Interviewer: How does a small helical protein grip a site where aromatic rings and exposed backbone lie among charged side chains? That is the problem posed by HisH, a subunit of imidazole glycerol phosphate synthase.

The target sequence is: MIAIIDYGMGNIRSVEQALKYIGAAYIVTSDKEEIFRSDGVILPGVGAFPKAMDILEEKDLVRVLQEIGRSRKPLLGICLGMQLLFEKSEELQDCNGLSLLPGVIRKLKVPYKIPHMGWNELKKEGEIALWNGVEDGSFVYYVHSYYADCPNEIVYGISDYGVKVPGFVAKGNIYGAQFHPEKSGDIGMQMLKNFKGVVETWKSSQLSI

The starting minibinder is: HLSPEEKARLAEELIRQFIERAREIEENAKGKSKDEVQDELEELYEETIQAMMKYGLSLKFMRRLNKLFRKLFQ

Here is the predicted structure of the unmutated complex.
Amino acid sequence: MIAIIDYGMGNIRSVEQALKYIGAAYIVTSDKEEIFRSDGVILPGVGAFPKAMDILEEKDLVRVLQEIGRSRKPLLGICLGMQLLFEKSEELQDCNGLSLLPGVIRKLKVPYKIPHMGWNELKKEGEIALWNGVEDGSFVYYVHSYYADCPNEIVYGISDYGVKVPGFVAKGNIYGAQFHPEKSGDIGMQMLKNFKGVVETWKSSQLSI
Amino acid sequence: HLSPEEKARLAEELIRQFIERAREIEENAKGKSKDEVQDELEELYEETIQAMMKYGLSLKFMRRLNKLFRKLFQ
């Protein structure tokens, strides 16, 4: 069971449709008990970082997500949801994030149009479970004005948009995609299927007997 | 169902059309802002890359297209 966090700032429908397509069991929720009972968590999001953090605090979800991230339960942040995993953001004002990943969210300062919107090449870095069946240099769909300034050691996929954009990050049980796998065609579906596999492996490890 | 040879020919044609249409956009740029010209080029790129994906064309052609597109802004 994968919990999709519904805090009012995400394209939940596209994520639901992607999980249905790959045959993953899911629940859309903001309830703490349902999130803790889940076997994996997806934090989606679009919009402004400070507003998202305000809403997460209002719904008493900051501690819940931090506890999930410090557990061994798989957690995937998508787009804004990935950015929220970091220590802080420059968006609008300096704002603390969930502090589950090292780094700061900074505005793209490039000679190209902002936001970075459309299909771009994703170069794989290192080995992770999400790369199973994903060809190096596959194209993924971006729409973002801010990016993660973070240590190379957590970066598993990069795209070039005038700066090195960490397109995919991972540390322990925590995963983040700056692109939208739910909008990235077959390659995006494969990545979500691989995340389902990570969730299933963790679920199996939690069963005694 | 396209053969590998047919896919390669389609990919080369898509790249050729991209180059030609990109020139037309730049030649017709008089009276348009830099942002408007960039929007038209981005739309052309997105249309072309999506066609390559639809027909399952090799990533090498998509990379060529991406490099050509990025050069338009240098």

Designer: It has to cover the rings while giving partners to any polar groups it shuts away from water. Its second and third helices lie across the target's strands around Trp119 and Phe139 and reach the neighbouring loops. Every structure and ranking here is computed, and none comes from an experiment. The binder has 74 residues, so any residue numbered above 100 is the target's. Each mutant is compared with the template, meaning the best design so far.

Interviewer: In the third helix, Arg70 rests against the target's Tyr161. What does Arg70Ala do?

Designer: It ranks worse, and the template stays. The prediction cannot place this mutant reliably, so there are no new contacts to read. Alanine may be too short to cover the surface that arginine reaches.

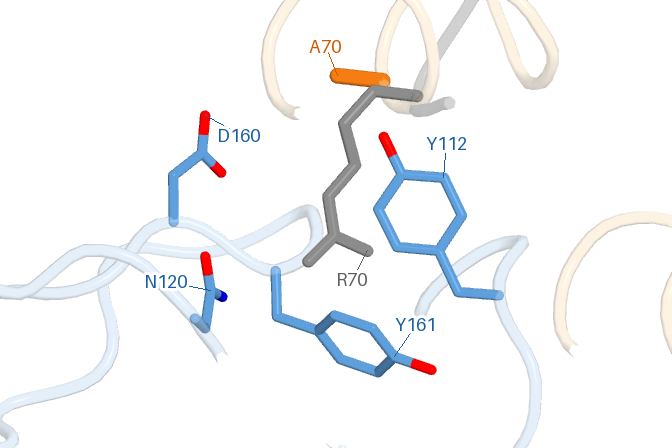
Arg70Ala near target Tyr112, Asn120, Asp160 and Tyr161, with the old side chain gray, the new one orange and target residues blue. Dashes in these pictures mark polar contacts in a single prediction; some don't hold up in repeat predictions, and the text doesn't count them.

Interviewer: Asn66, a turn away, hydrogen-bonds to Asn120 and touches Phe139. What about Asn66Gln?

Designer: The ranking is about the same, so Asn66 remains. Glutamine keeps both contacts, while Arg70 gains a hydrogen bond to the Asp160 backbone and Phe73 leaves Tyr112. Either amide length seems to fit.

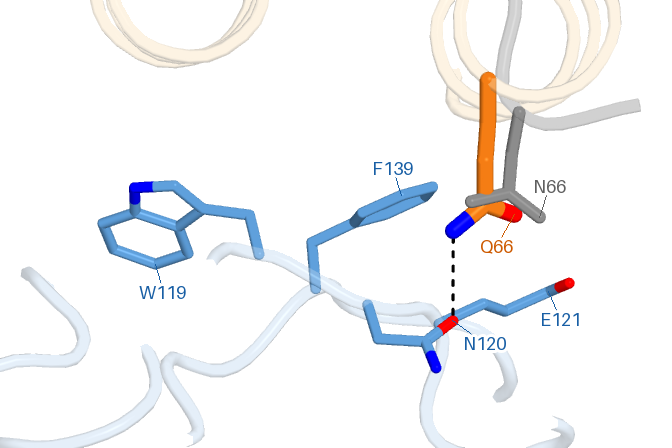
Asn66Gln with target Trp119, Asn120, Glu121 and Phe139.

Interviewer: Phe73, near the end of that helix, lies against Tyr112 in a target loop. How does Phe73Ile fare?

Designer: It ranks better and becomes the template. Isoleucine meets the same tyrosine, so the contacts alone don't explain the gain. A smaller, branched hydrophobic group may settle against the ring more easily.

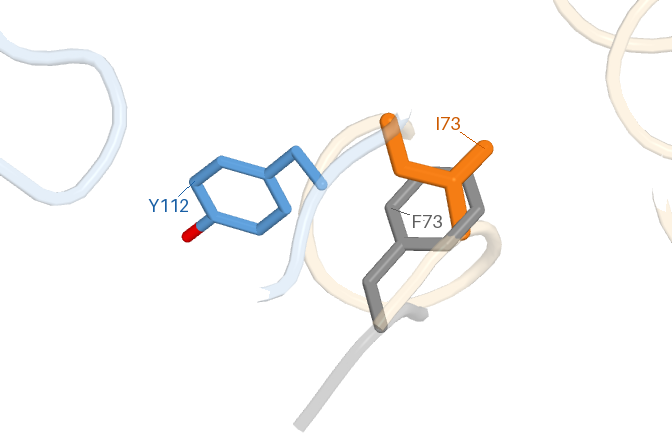
Phe73Ile beside target Tyr112.

Interviewer: Arg63, also in the third helix, forms a salt bridge with Glu121, touches Phe139 and hydrogen-bonds to the Asp136 backbone. Arg70 now pairs with Asp160. What happens with Arg63Asn and Arg70Lys together?

Designer: That mutant ranks far worse and is dropped. It has no dependable placement on the target. Lysine keeps a positive charge, whereas asparagine gives up both charge and reach, which makes position 63 a suspect. This pair cannot separate the two effects, though.

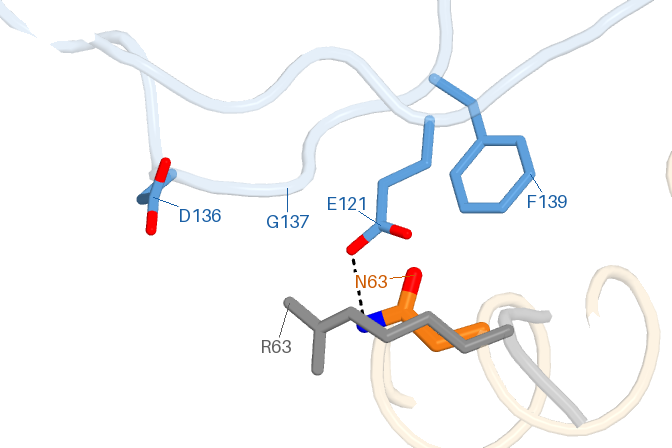
Arg63Asn with target Glu121, Asp136, Gly137 and Phe139.

Interviewer: In the second helix, Ile49 sits against both Trp119 and Phe139. What comes of Ile49Tyr?

Designer: A far worse ranking, so isoleucine stays. The modelled complex is too uncertain to inspect. My inference is that a long, rigid ring fits poorly where a compact side chain meets these two aromatics.

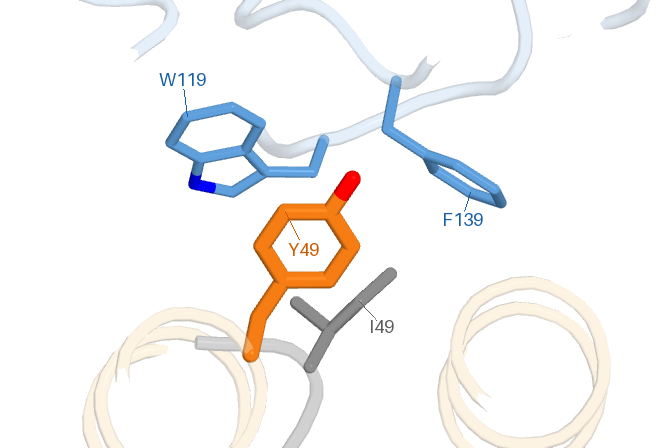
Ile49Tyr beside target Trp119 and Phe139.

Interviewer: Met53, a turn along, touches those same rings. And Met53Trp?

Designer: It also ranks far worse and is set aside. No trustworthy arrangement emerges. Methionine can bend around its neighbours, and a bulky indole probably cannot adapt to the same space.

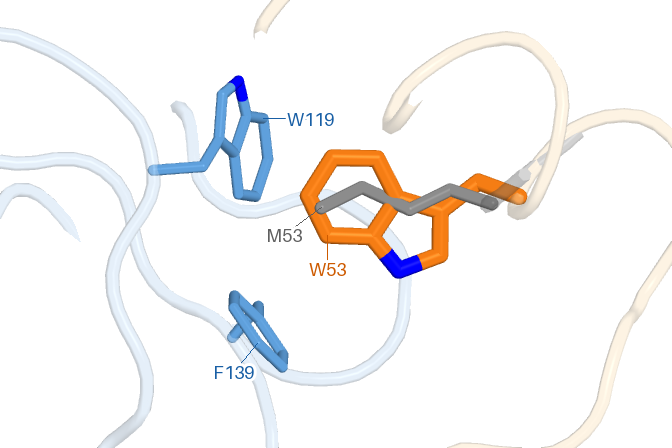
Met53Trp beside target Trp119 and Phe139.

Interviewer: The template still has Arg70 in its salt bridge with Asp160. What does Arg70Phe do?

Designer: This one ranks better, and Phe70 joins Ile73 in the template. The salt bridge is gone, and the ring lies against Tyr112, Asn120 and Tyr161. An exposed ion pair often earns little because water competes for both charges, so covering the tyrosines is plausibly worth more. That would also fit the result with alanine, which covers very little.

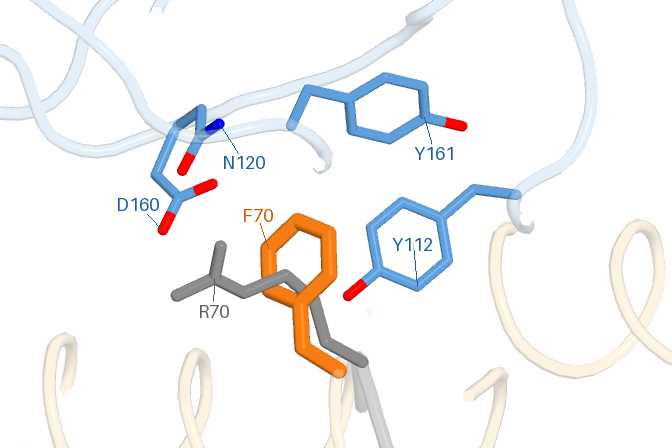
Arg70Phe among target Tyr112, Asn120, Asp160 and Tyr161.

Interviewer: Glu42, in the second helix, only grazes Lys113 and Tyr161 in this template. How about Glu42Gln?

Designer: The mutant ranks better, and the substitution is carried forward. Gln42 hydrogen-bonds to the backbone of Met117. The amide has nearly the shape of the acid, but it can donate a hydrogen bond and costs less to remove from water. Either property could be helping beside this strand.

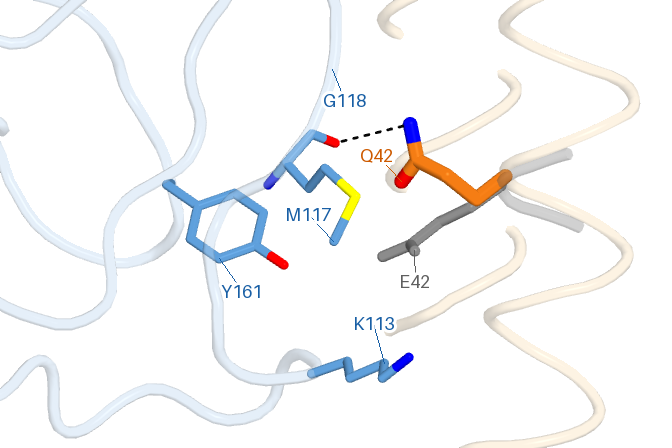
Glu42Gln with target Lys113, Met117, Gly118 and Tyr161.

Interviewer: Here Arg63 lies along Glu121 and Phe139. What does Arg63Asn do alone?

Designer: It ranks far worse, so arginine is retained. Again the binder cannot be placed with confidence. This substitution is enough by itself to cause a large drop, probably because asparagine can neither span that surface nor complement the glutamate's charge. The separate effect of Arg70Lys remains unknown.

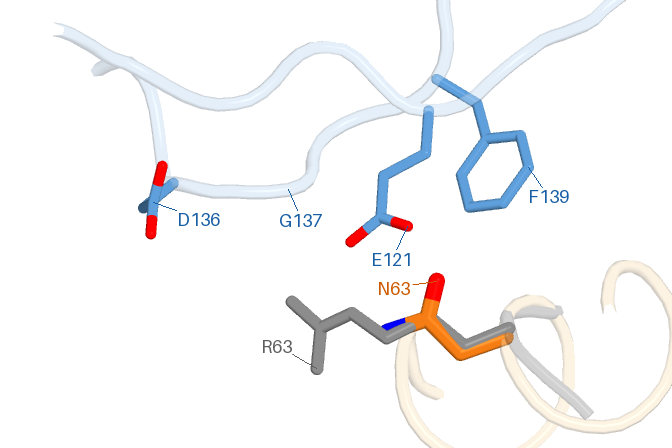
Arg63Asn laid onto the earlier design's pose, with target Glu121, Asp136, Gly137 and Phe139.

Interviewer: Glu46, in the second helix, touches Gly118 and hydrogen-bonds to both the backbone and side chain of Trp119. Phe70 covers Tyr112, Asn120 and Tyr161. What about Glu46Asp with Phe70Asp?

Designer: Together they rank far worse, and neither is kept. Asp46 still bonds to the Trp119 backbone, and both it and Gln50 lean on that residue. Asp70, however, finds no lasting partner, and Asn66 loses its bond to Asn120. I suspect the exchange of a ring for a short acid near the target's Asp160, although neither substitution is isolated.

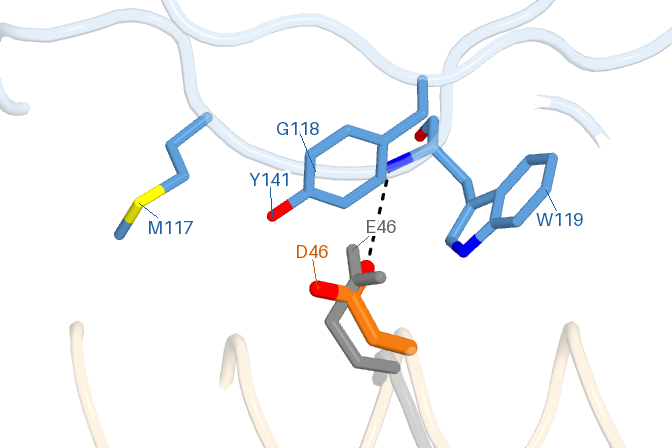
Glu46Asp with target Met117, Gly118, Trp119 and Tyr141.

Interviewer: From the same Glu46, with its bonds to Trp119, where does Glu46Ser land?

Designer: About level with the template, which is unchanged. Serine only brushes Trp119, while Gln50 comes into contact with it. The neighbour may compensate, or glutamate's hydrogen bonds may barely repay the cost of partly burying its charge.

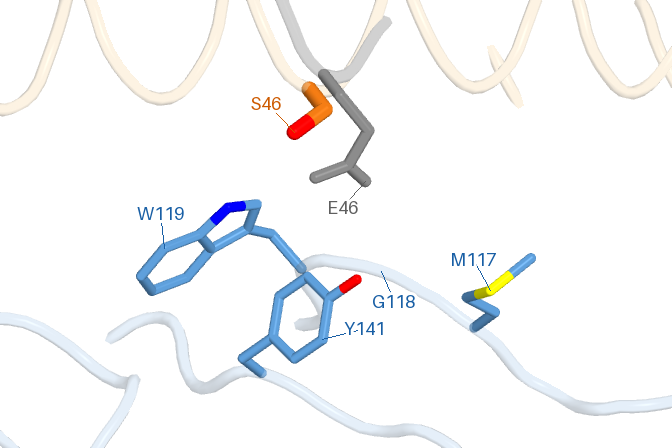
Glu46Ser with target Met117, Gly118, Trp119 and Tyr141.

Interviewer: In the template, Gln50 hardly reaches Trp119, while Glu46 bonds to it from a turn away. What do Glu46Asn and Gln50Lys do together?

Designer: They rank better, and both enter the template. Asn46 hydrogen-bonds to the Trp119 backbone and lies against that residue, as does Lys50, while Gln42 settles onto Met117. A neutral amide may suit the strand, and lysine's long chain can cover part of an indole. The gain belongs to the pair.

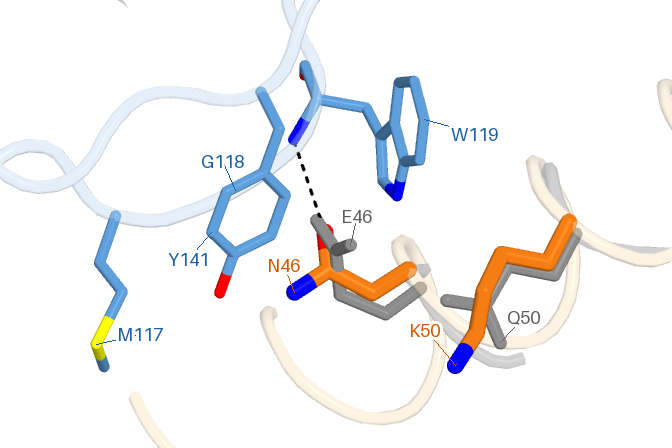
Glu46Asn and Gln50Lys with target Met117, Gly118, Trp119 and Tyr141.

Interviewer: Ile49 still contacts Trp119 and Phe139. How does Ile49Phe compare?

Designer: It ranks worse, so Ile49 stays. Phenylalanine reaches both rings, but Asn46 and Lys50 lose their hold on Trp119, including the backbone hydrogen bond. The extra bulk seems to push its neighbours off the target. With the tyrosine result, this suggests a problem of shape that goes beyond the hydroxyl group.

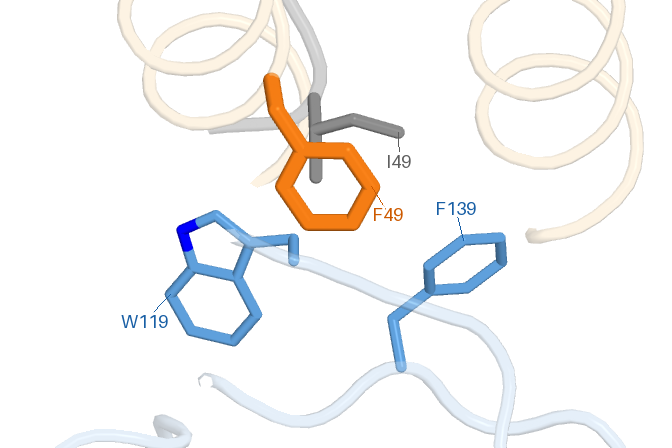
Ile49Phe beside target Trp119 and Phe139.

Interviewer: Asp39, in the second helix, makes a salt bridge with Lys113, and Ile73 touches Tyr112. What about Asp39Tyr with Ile73Trp?

Designer: The pair ranks worse and is left behind. Each new ring touches the old partner, but the salt bridge disappears. The binder's Asp35 also leaves Lys113, and Gln38 loses its hydrogen bonds to the Lys113 backbone and Tyr161. Disturbing that polar network may be the cost, though either substitution could be responsible.

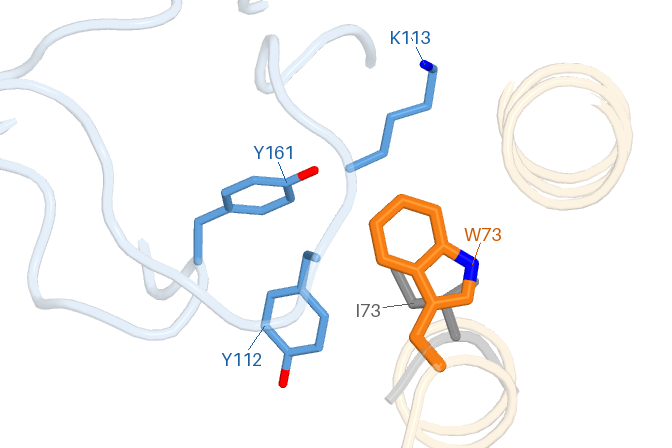
Ile73Trp with target Tyr112, Lys113 and Tyr161.

Interviewer: Gln38 makes those bonds in the template, and Met62, in the third helix, rests on Phe139. What follows from Gln38Tyr with Met62Tyr?

Designer: The ranking is far worse, and the template stands. Tyr38 touches Lys113 without glutamine's hydrogen bonds, and Tyr62 still meets Phe139. Asp35 and Asp39 no longer fit closely against Lys113, nor Gln42 against Met117. The added bulk may shift the second helix, but I cannot assign that to one tyrosine.

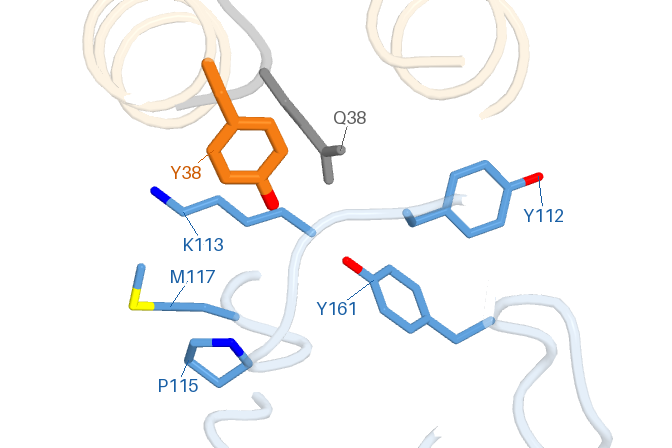
Gln38Tyr with target Tyr112, Lys113, Pro115, Met117 and Tyr161.

Interviewer: And Met62Leu alone, at that contact with Phe139?

Designer: There is little difference in rank, so methionine remains. Leucine touches the same ring, suggesting that either medium-sized hydrophobic side chain can do the job.

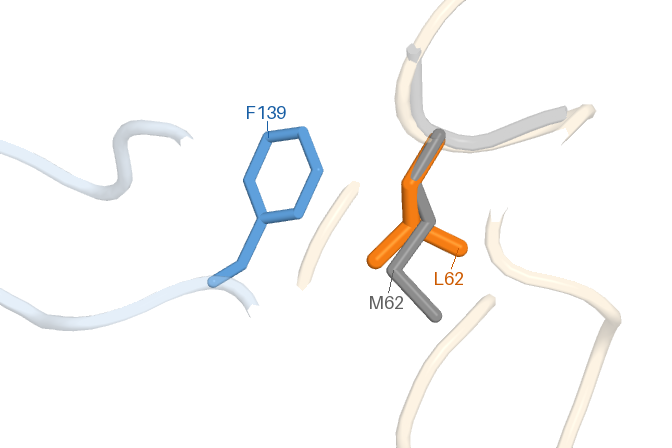
Met62Leu beside target Phe139.

Interviewer: Gln42 lies against Met117 and bonds to its backbone, and Met53 now touches just Trp119. What do Gln42Val and Met53Val give?

Designer: A mutant that ranks about the same and is not adopted. Val53 keeps the Trp119 contact, while Val42 scarcely reaches Met117. Asn46 picks up a bond to the Met117 backbone and contact with Gly118, but Asp35 leaves Lys113 and Gln38 loses its hydrogen bonds. These changes may offset each other. They also hint that shedding the charge at position 42 matters more than glutamine's particular bond.

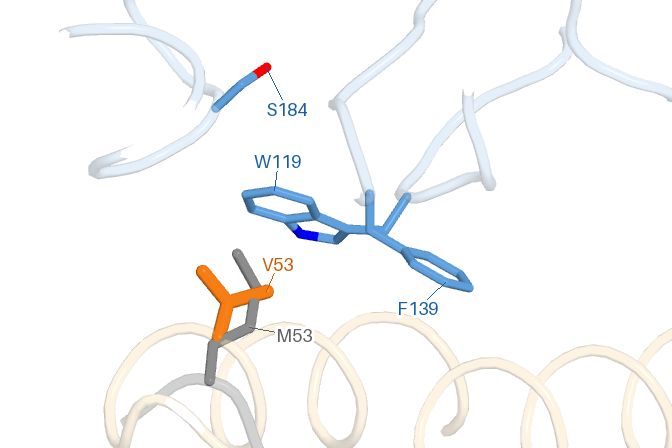
Met53Val with target Trp119, Phe139 and Ser184.

Interviewer: Lys50 lies on Trp119. What happens with Lys50Ala?

Designer: The rank is essentially unchanged, and the template keeps lysine. Alanine makes no persistent contact with the target, so lysine's contact appears dispensable. That points, indirectly, to Asn46 as the more useful half of the earlier pair.

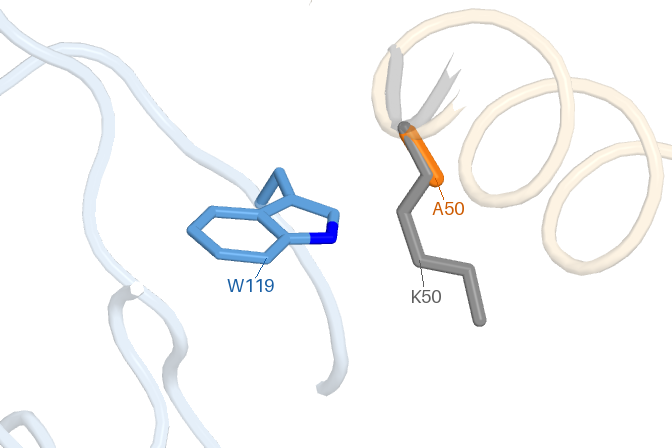
Lys50Ala beside target Trp119.

Interviewer: Which design comes out on top?

Designer: The one carrying Glu42Gln, Glu46Asn, Gln50Lys, Arg70Phe and Phe73Ile. It ranks far better than the start, and its interface is predicted with confidence, although whether it really binds is unknown.

Its sequence is: HLSPEEKARLAEELIRQFIERAREIEENAKGKSKDEVQDELQELYNETIKAMMKYGLSLKFMRRLNKLFFKLIQ

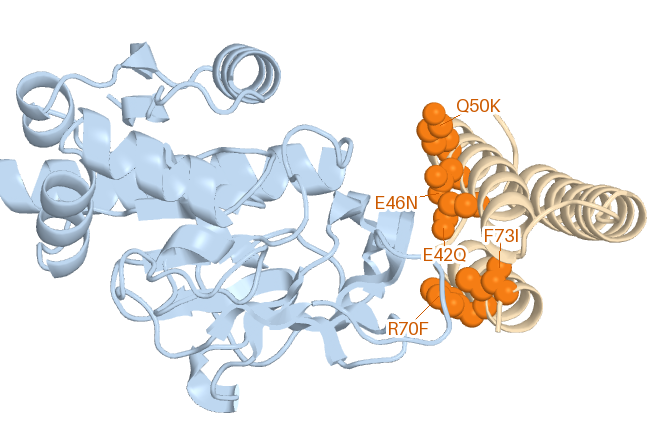
The whole final complex, with the target pale blue, the binder pale orange and side chains that differ from the start as orange spheres.

Interviewer: What does this target want from a binder?

Designer: The predictions favor compact or flexible hydrophobic side chains over the target's Trp119 and Phe139, supplied here by Ile49, Met53 and either methionine or leucine at 62. By the loop tyrosines, they favor phenylalanine at 70 with the smaller isoleucine at 73. An aromatic residue on the target therefore doesn't always call for an aromatic partner.

Along the strand from Met117 to Trp119, they favor neutral amides at 42 and 46, which bond to the backbone alongside Tyr45, a position these mutants never vary. An amide at 66 meets Asn120. Long, positive Arg63 belongs beside Glu121, and Gln38 and Asp39 look worth keeping around Lys113, though the evidence there comes only from paired substitutions. Position 50 appears tolerant.

The predictions argue against large rings at 49 and 53, shortening Arg63 to asparagine, and a very small side chain at 70. With less certainty, they also discourage an acid at 70 and added aromatic bulk at 38, 39, 62 and 73.